# Editing a nanobody against the NLP3 PB1 domain

Target, the PB1 domain of Arabidopsis thaliana NLP3: GMKVKAMFGDSMLRMSLLPHSRLTDLRREIAKRFGMDDVLRSNFSLKYLDDDQEWVLLTCDADLEECIQVYKSSSLKETIRILVHHP

Starting nanobody (numbered sequentially, not by an antibody scheme): QVQLVESGGGMVQPGGSLRLSCAASGFTFRYSDMSWVRRAPGKGPEWVSVIEFGGGETSYADSVEGRFTISRDNAKNTLYLQMNSLKPEDTALYYCAREAYIDFKPYYYWGQGTQVTVSS

In silico complex, binder last:
Amino acid sequence: GMKVKAMFGDSMLRMSLLPHSRLTDLRREIAKRFGMDDVLRSNFSLKYLDDDQEWVLLTCDADLEECIQVYKSSSLKETIRILVHHP
Amino acid sequence: QVQLVESGGGMVQPGGSLRLSCAASGFTFRYSDMSWVRRAPGKGPEWVSVIEFGGGETSYADSVEGRFTISRDNAKNTLYLQMNSLKPEDTALYYCAREAYIDFKPYYYWGQGTQVTVSS
């Protein structure tokens, strides 16, 4: 699967994005790895860094498919950079 | 402000034991990998041990493995180093260290240190 670096505050975790993962799968793994309580699990958002160096919100499976396509179209396998936000 | 305050150092005879503590504040402790680093007289910094967040995986420098134990208490925001079978070579200023990231780049924070002196 594709490699992911996810930042929350000033903490970073490394994980793999499995083939056919849905956004809810990604959210679940991030919440698990960061040990999020129920309130935080319901309220955090995700953004990925695209090929124009802009942060793009992940709100649905289509957004995740676009993220994957952006990273696959680079000439080298790159690690997906994800920012985890709590409002 | 990130603060790391080490304590528990002192003088001890060879073969003795000490337990170091590091009180942490100003960041979410449970999300941080935490380390102990020491600086012996006339030497640069030497990594001693690390404990990862989450599952609490630990690693040690060869010179201390089997004698030192790193642990953490996330409820108290405190990192510990249990030091047993101390040798004169363990004499050093011991620092609690935190690895943090800004824009996916690593930065290290550490406190003022606590002195450990092992001598007869």
């Amino acid at each position: 699967g594709m490699k992911v670096k996810a930042m929350f505050g000033d903490s970073m975790l490394r994980m793999s994005l499995l083939p056919h993962s849905r956004l809810t799968d990604l959210r679940r793994e991030i919440a698990k790895r960061f040990g999020m309580d129920d309130v935080l699990r319901s309220n955090f958002s995700l953004k990925y860094l695209d090929d124009d160096q802009e942060w793009v919100l992940l709100t649905c499976d289509a957004d995740l498919e676009e993220c994957i396509q952006v990273y696959k179209s680079s000439s080298l396998k790159e690690t997906i950079r994800i920012l985890v936000h709590h409002p | 402000q990130v603060q790391l305050v080490e304590s528990g150092g002192g003088m001890v005879q060879p073969g003795g034991s000490l337990r170091l503590s590091c009180a942490a504040s100003g960041f979410t402790f449970r999300y941080s990998d935490m380390s102990w680093v020491r600086r012996a007289p006339g030497k640069g910094p030497e990594w001693v041990s690390v404990i990862e967040f989450g599952g609490g995986e630990t690693s040690y420098a060869d010179s201390v493995e089997g004698r030192f134990t790193i642990s953490r208490d996330n409820a108290k925001n405190t990192l510990y180093l249990q030091m047993n079978s101390l040798k004169p070579e363990d004499t050093a200023l011991y620092y609690c260290a935190r690895e943090a990231y800004i824009d996916f780049k690593p930065y290290y924070y550490w406190g003022q240190g606590t002195q450990v002196t092992v001598s007869s």

All structures and binding changes described here are computed predictions, not measurements.

## Y31S, Y101F and D103Y

The binder's Tyr31, in CDR1, lies against target Phe8 and Phe34 and hydrogen-bonds to Ser11 and Phe34. In CDR3, Tyr101 covers target Met7 and Met12 and pairs backbones with Asp10, while Asp103 grazes Met7. How would Y31S, Y101F and D103Y change the interaction?

Result: They are predicted to weaken it greatly. No reliable binding pose emerges, and the loss cannot be assigned to any one edit.

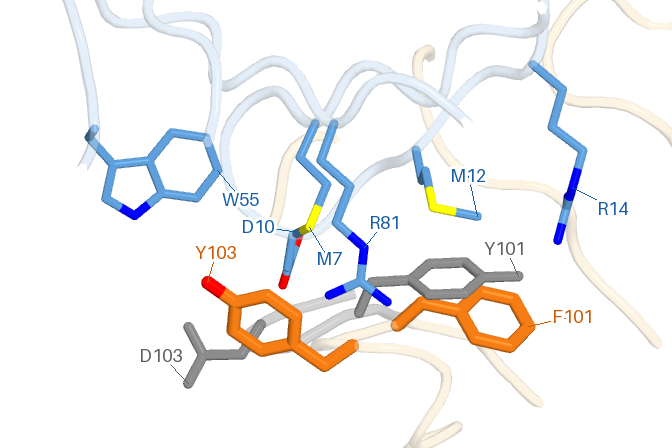
Y101F and D103Y laid onto the parent's pose, with old side chains gray, new ones orange, and target residues, including Met7 and Met12, blue. Only one of the repeated predictions is pictured each time, with dashes for its possible hydrogen bonds; the discussion ignores those that don't recur across predictions.

## G55W

The binder's Gly55, in CDR2, has no steady target contact. Does G55W leave binding better or worse than the parent's?

Result: Neither; predicted binding is about equal, so the parent stays. The tryptophan rests on target Lys32 and Arg33, and binder Tyr101 gains a hydrogen bond to target Arg14. Extra contact does not necessarily improve a design.

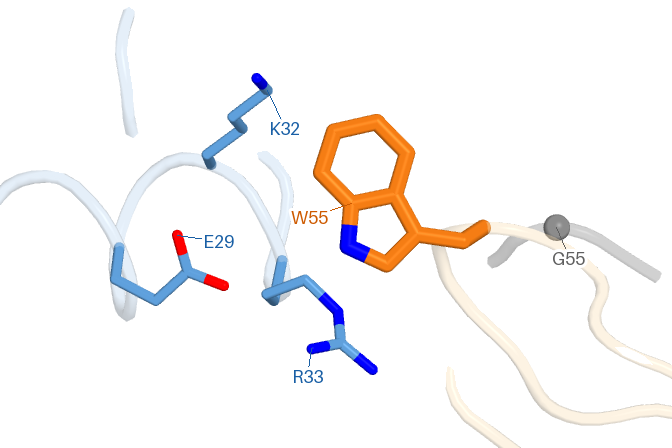
G55W with target Glu29, Lys32 and Arg33.

## Y101V

The binder's Tyr101 sits on the target's strand residues Met7 and Met12, its backbone bonded to that of Asp10. What is the verdict on Y101V?

Result: Strongly detrimental, by prediction. The candidate cannot be placed confidently on the target. This parent may rely on the larger side chain to settle CDR3.

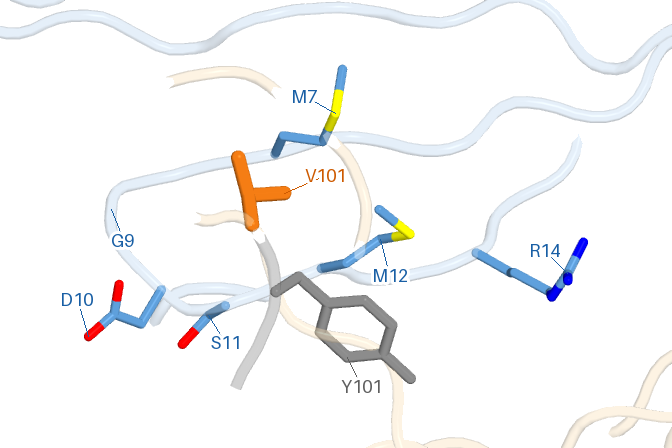
Y101V with target Met7, Asp10 and Met12.

## F104L

In the binder's CDR3, Phe104 nestles among the target's Lys5, Met7, Met12, Trp55 and Arg81. How does F104L alter the interaction?

Result: The modelled interaction is greatly diminished, with no dependable pose. Leucine is also hydrophobic, but probably cannot cover this patch as a broad, flat ring does.

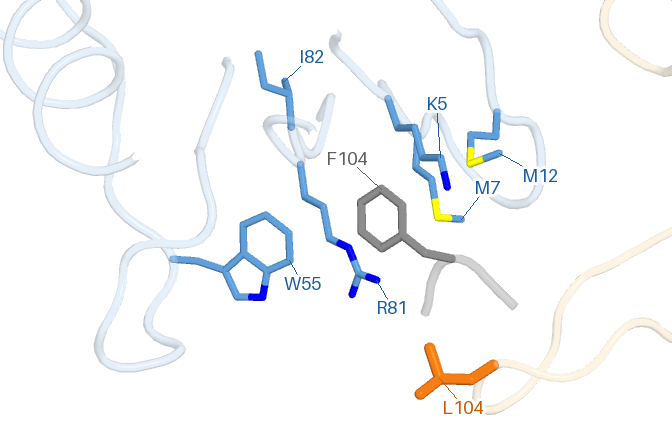
F104L laid onto the parent's pose, with target Met7, Met12, Trp55 and Arg81.

## S32T

The binder's Ser32, in CDR1, only brushes target Ser11. How would S32T change the interaction?

Result: It is expected to weaken it. The pose becomes uncertain, which so light a contact does little to explain. Threonine's extra methyl may crowd the loop.

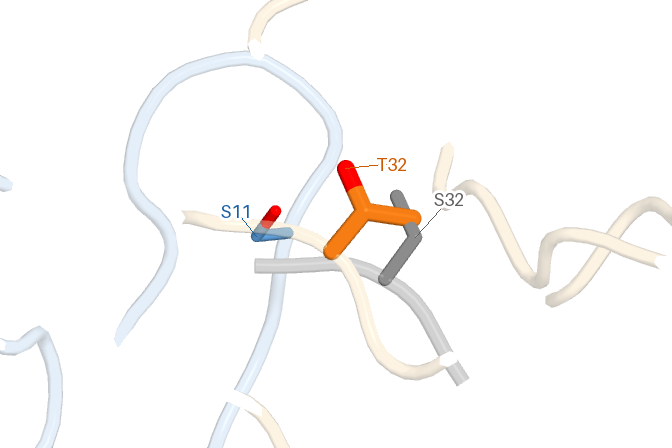
S32T with target Ser11.

## Y31S, F53A and A100K

The binder's Tyr31 contacts target Phe8, Ser11 and Phe34. Its Phe53 (CDR2) meets target Leu13, and its Ala100 (CDR3) meets Asp10. Do Y31S, F53A and A100K leave binding better or worse?

Result: Far worse in the prediction, with no trustworthy pose. Removing two aromatic rings plausibly costs packing, though the lysine could also contribute.

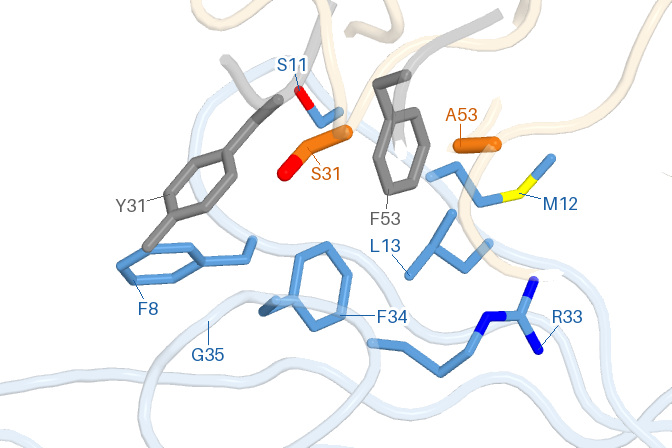
Y31S and F53A with target Phe8, Ser11, Leu13 and Phe34.

## Y31T, D33T and A100Q

The binder's Tyr31 leans on target Phe8 and Phe34, and its Ala100 on Asp10. Its Asp33, in CDR1, makes no lasting contact. What is the verdict on Y31T, D33T and A100Q?

Result: Predicted to be beneficial, and this candidate becomes the parent. Thr31 retains Phe34 packing and the backbone bond to target Ser11, but gives up Phe8 and the hydrogen bond to Phe34. Gln100 adds a hydrogen bond to Asp10, while Thr33 stays off the target. Binder Arg30 now bonds to the backbone of target Phe34 and Gly35. These polar contacts may explain the gain, but this candidate isolates no single edit.

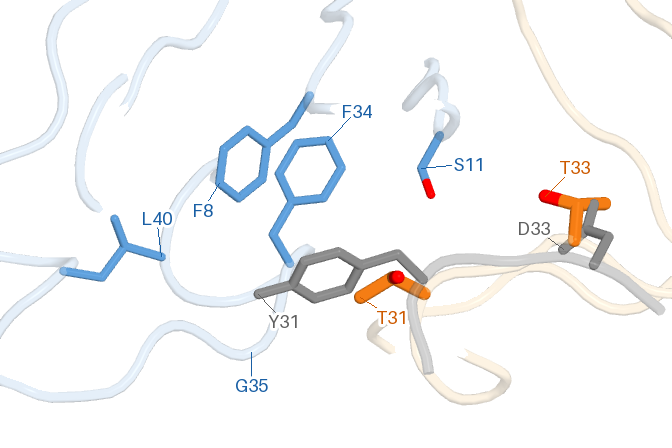
Y31T and D33T with target Phe8, Ser11, Phe34 and Gly35.

## R30K

The binder's Arg30, in CDR1, hydrogen-bonds to the target backbone at Phe34 and Gly35. How does R30K alter the interaction?

Result: It leaves the predicted interaction essentially unaltered and is not kept. Lys30 merely skims Gly35, suggesting that those hydrogen bonds are dispensable, at least while the positive charge remains.

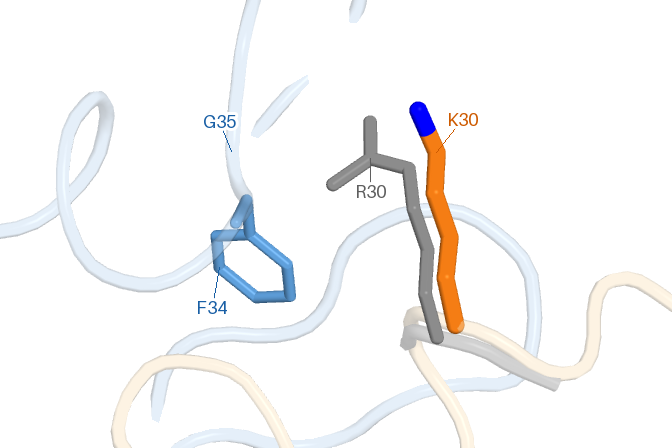
R30K with target Phe34 and Gly35.

## F53Y

In this parent, binder Phe53 touches Ser11, Met12 and Leu13 on a target strand and Phe34 on a helix. How would F53Y change the interaction?

Result: It would sharply weaken it, according to the prediction. No convincing pose is found. The added hydroxyl may lack room or a hydrogen-bond partner between strand and helix.

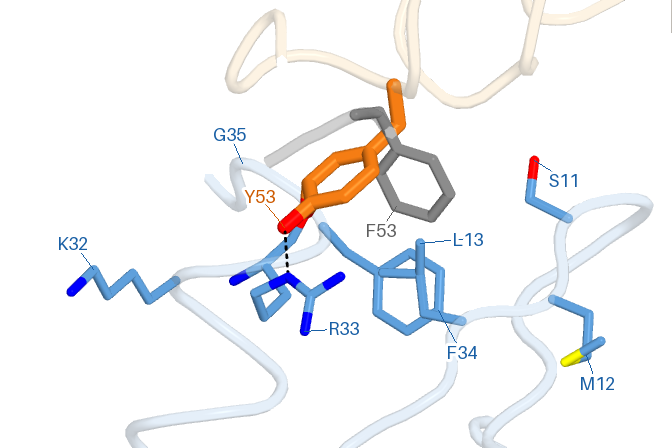
F53Y with target Ser11, Met12, Leu13 and Phe34.

## R30Y, S32H and R98S

The binder's Arg30 bonds to target Phe34 and Gly35, its Ser32 grazes Ser11, and its Arg98, in CDR3, forms a salt bridge with Asp10. Do R30Y, S32H and R98S leave binding better or worse?

Result: Much worse, as computed, and the pose is unresolved. Losing the salt bridge is a plausible cause, but so is the added bulk in CDR1.

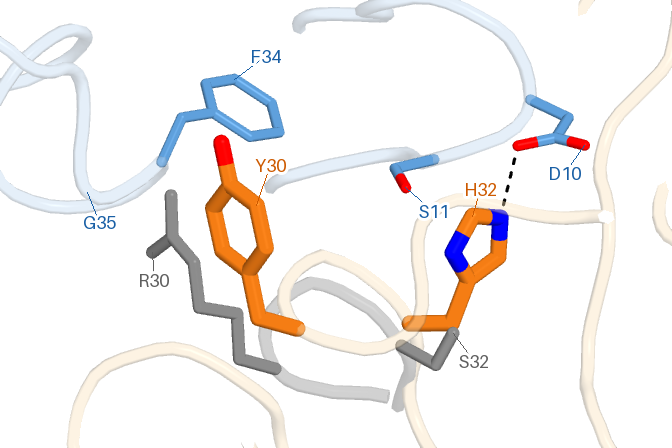
R30Y and S32H with target Asp10, Ser11, Phe34 and Gly35.

## T31Y

The binder's Thr31 touches target Phe34 and bonds through its backbone to Ser11. What is the verdict on T31Y, which restores the starting residue?

Result: Detrimental to predicted binding. Tyrosine keeps both contacts and regains target Phe8, so the contacts do not explain the loss. The reversal does show that threonine is favored over tyrosine in this parent.

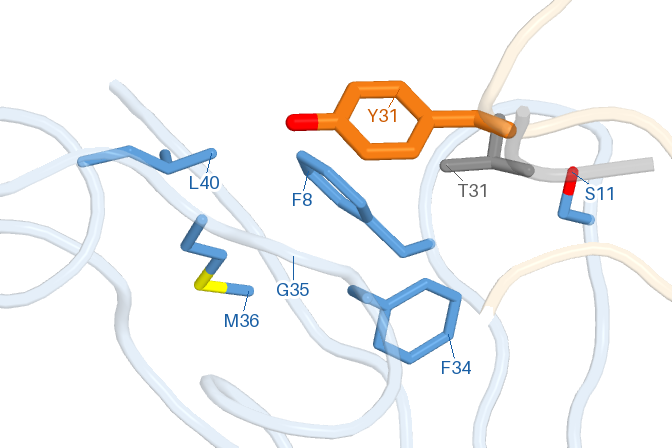
T31Y with target Phe8, Ser11 and Phe34.

## F53D

The ring of binder Phe53 lies against target Ser11, Met12, Leu13 and Phe34. How does F53D alter the interaction?

Result: The computed interaction is diminished. Of those contacts, aspartate keeps only Leu13, and it adds a salt bridge to target Arg33. The charge pair probably repays only part of the lost packing.

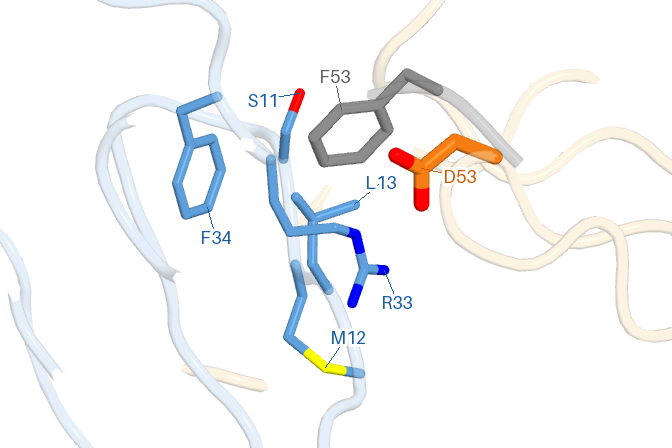
F53D with target Leu13, Arg33 and Phe34.

## F53Q

The binder's Phe53 spans the target surface from Ser11, Met12 and Leu13 to Phe34. How would F53Q change the interaction?

Result: It is predicted to weaken it severely, leaving no clear pose. Flexible, polar glutamine presumably offers neither the ring's packing nor aspartate's compensating charge.

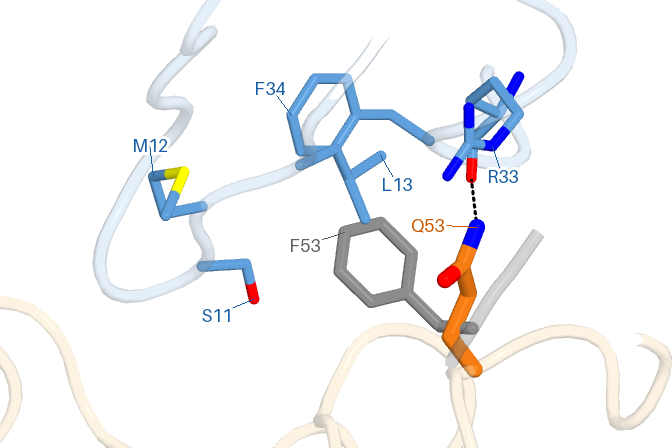
F53Q with target Ser11, Met12, Leu13 and Phe34.

## T31Y, Q100S and Y108D

The binder's Thr31 contacts target Ser11 and Phe34, and its Gln100 hydrogen-bonds to Asp10. Its Tyr108, in CDR3, has no stable target contact. Do T31Y, Q100S and Y108D leave binding better or worse?

Result: Predicted binding is far worse, without a reliable pose. T31Y alone costs less, so shortening residue 100, charging residue 108, or both probably add to the damage.

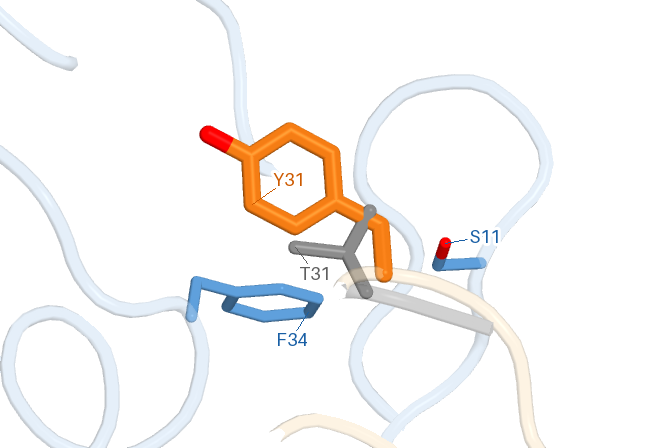
T31Y laid onto the parent's pose, with target Ser11 and Phe34.

## E57P

The binder's Glu57, in CDR2, makes no consistent contact with the target. What is the verdict on E57P?

Result: Beneficial in the model, making this the new parent. Pro57 also stays off the target, but contacts shift elsewhere. Binder Phe53 gains a backbone hydrogen bond to target Arg33, and binder Glu99 a salt bridge to target Arg14. Meanwhile, the binder's Arg30 releases target Gly35, and its Phe104 releases Lys5. Proline restricts the backbone and may hold CDR2 in a useful shape, though removing a charge could also matter.

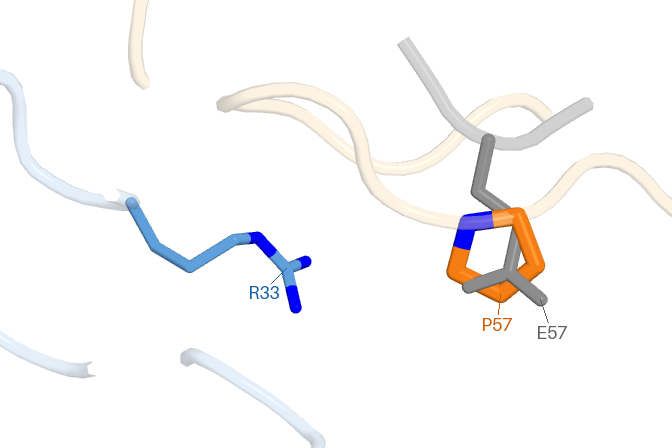
E57P with target Arg33.

## Y101V alongside Pro57

The binder's Tyr101 now touches target Met7, Met12 and Arg14, hydrogen-bonds to Arg14, and pairs backbones with Asp10. How does Y101V alter the interaction in this parent?

Result: The predicted interaction is enhanced, and the edit is carried forward. Valine loses Arg14 but keeps both methionines and the backbone bond. Binder Phe104 regains target Lys5 and reaches Ile82.

The same edit is strongly unfavorable in the starting design. Perhaps the edits kept since then secure the binder well enough that a smaller side chain can let Phe104 settle more fully.

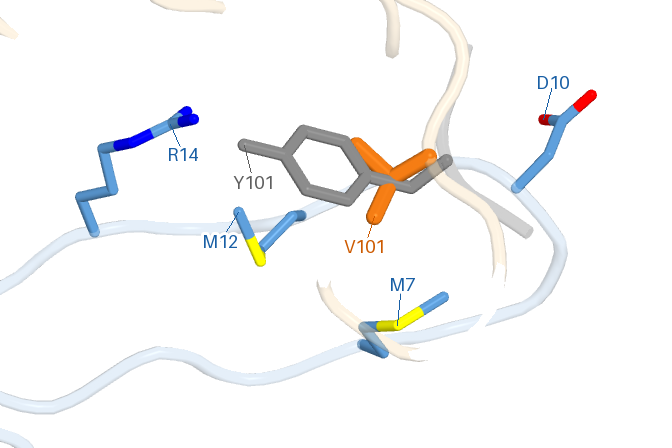
Y101V with target Met7, Asp10, Met12 and Arg14.

## F53Y, V101K and D103M

The binder's Phe53 contacts target Ser11, Met12, Leu13, Arg33 and Phe34. Its Val101 rests on Met7 and Met12, and its Asp103 brushes Met7. How would F53Y, V101K and D103M change the interaction?

Result: They are expected to weaken it greatly. No credible pose remains, and the parent stands. F53Y alone is damaging in an earlier parent, and a charged lysine probably suits the methionines poorly, but the effects are not separated here.

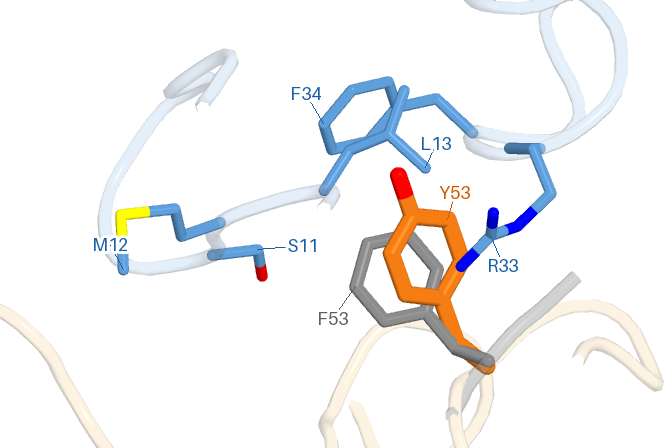
F53Y laid onto the parent's pose, with target Met12, Leu13, Arg33 and Phe34.

## Y31T, D33T, E57P, A100Q and Y101V together

The best design carries these five edits and is predicted to bind far better than the starting nanobody, with a confidently modelled interface.

Its sequence: QVQLVESGGGMVQPGGSLRLSCAASGFTFRTSTMSWVRRAPGKGPEWVSVIEFGGGPTSYADSVEGRFTISRDNAKNTLYLQMNSLKPEDTALYYCAREQVIDFKPYYYWGQGTQVTVSS

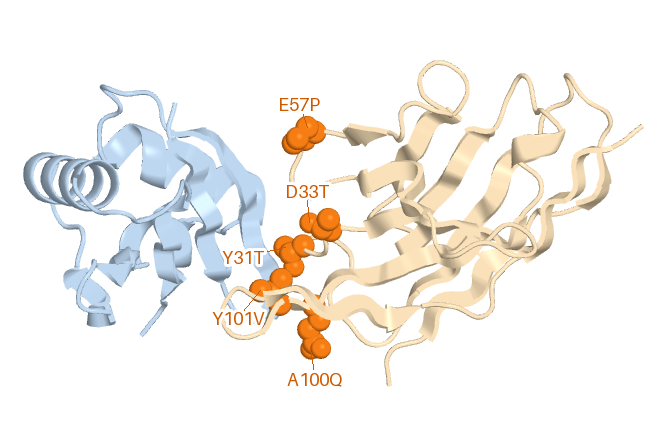
The whole final complex, with the target pale blue, the binder pale orange and the side chains that differ from the start as orange spheres.

What does this target want from a binder?

The predictions favor phenylalanine at two binder positions: 53, between the target's Ser11–Leu13 strand and the helix bearing Arg33 and Phe34, and 104, on the patch around target Met7, Met12 and Trp55. Binder position 101 supplies hydrophobic contact with those methionines and a backbone bond to Asp10. Valine is preferred there with the other four edits present, and tyrosine without them.

Polar contacts surround this core. Target Asp10 pairs with binder Arg98 and Gln100, and target Arg14 with binder Glu52 and Glu99, although none of these is edited alone. The predictions also favor compact threonine at binder position 31 and proline at 57, and accept arginine or lysine at 30.

They argue against tyrosine, glutamine or aspartate at binder position 53, leucine at 104 and threonine at 32. Even edits that look conservative can be costly, and each needs judging in the parent that will carry it.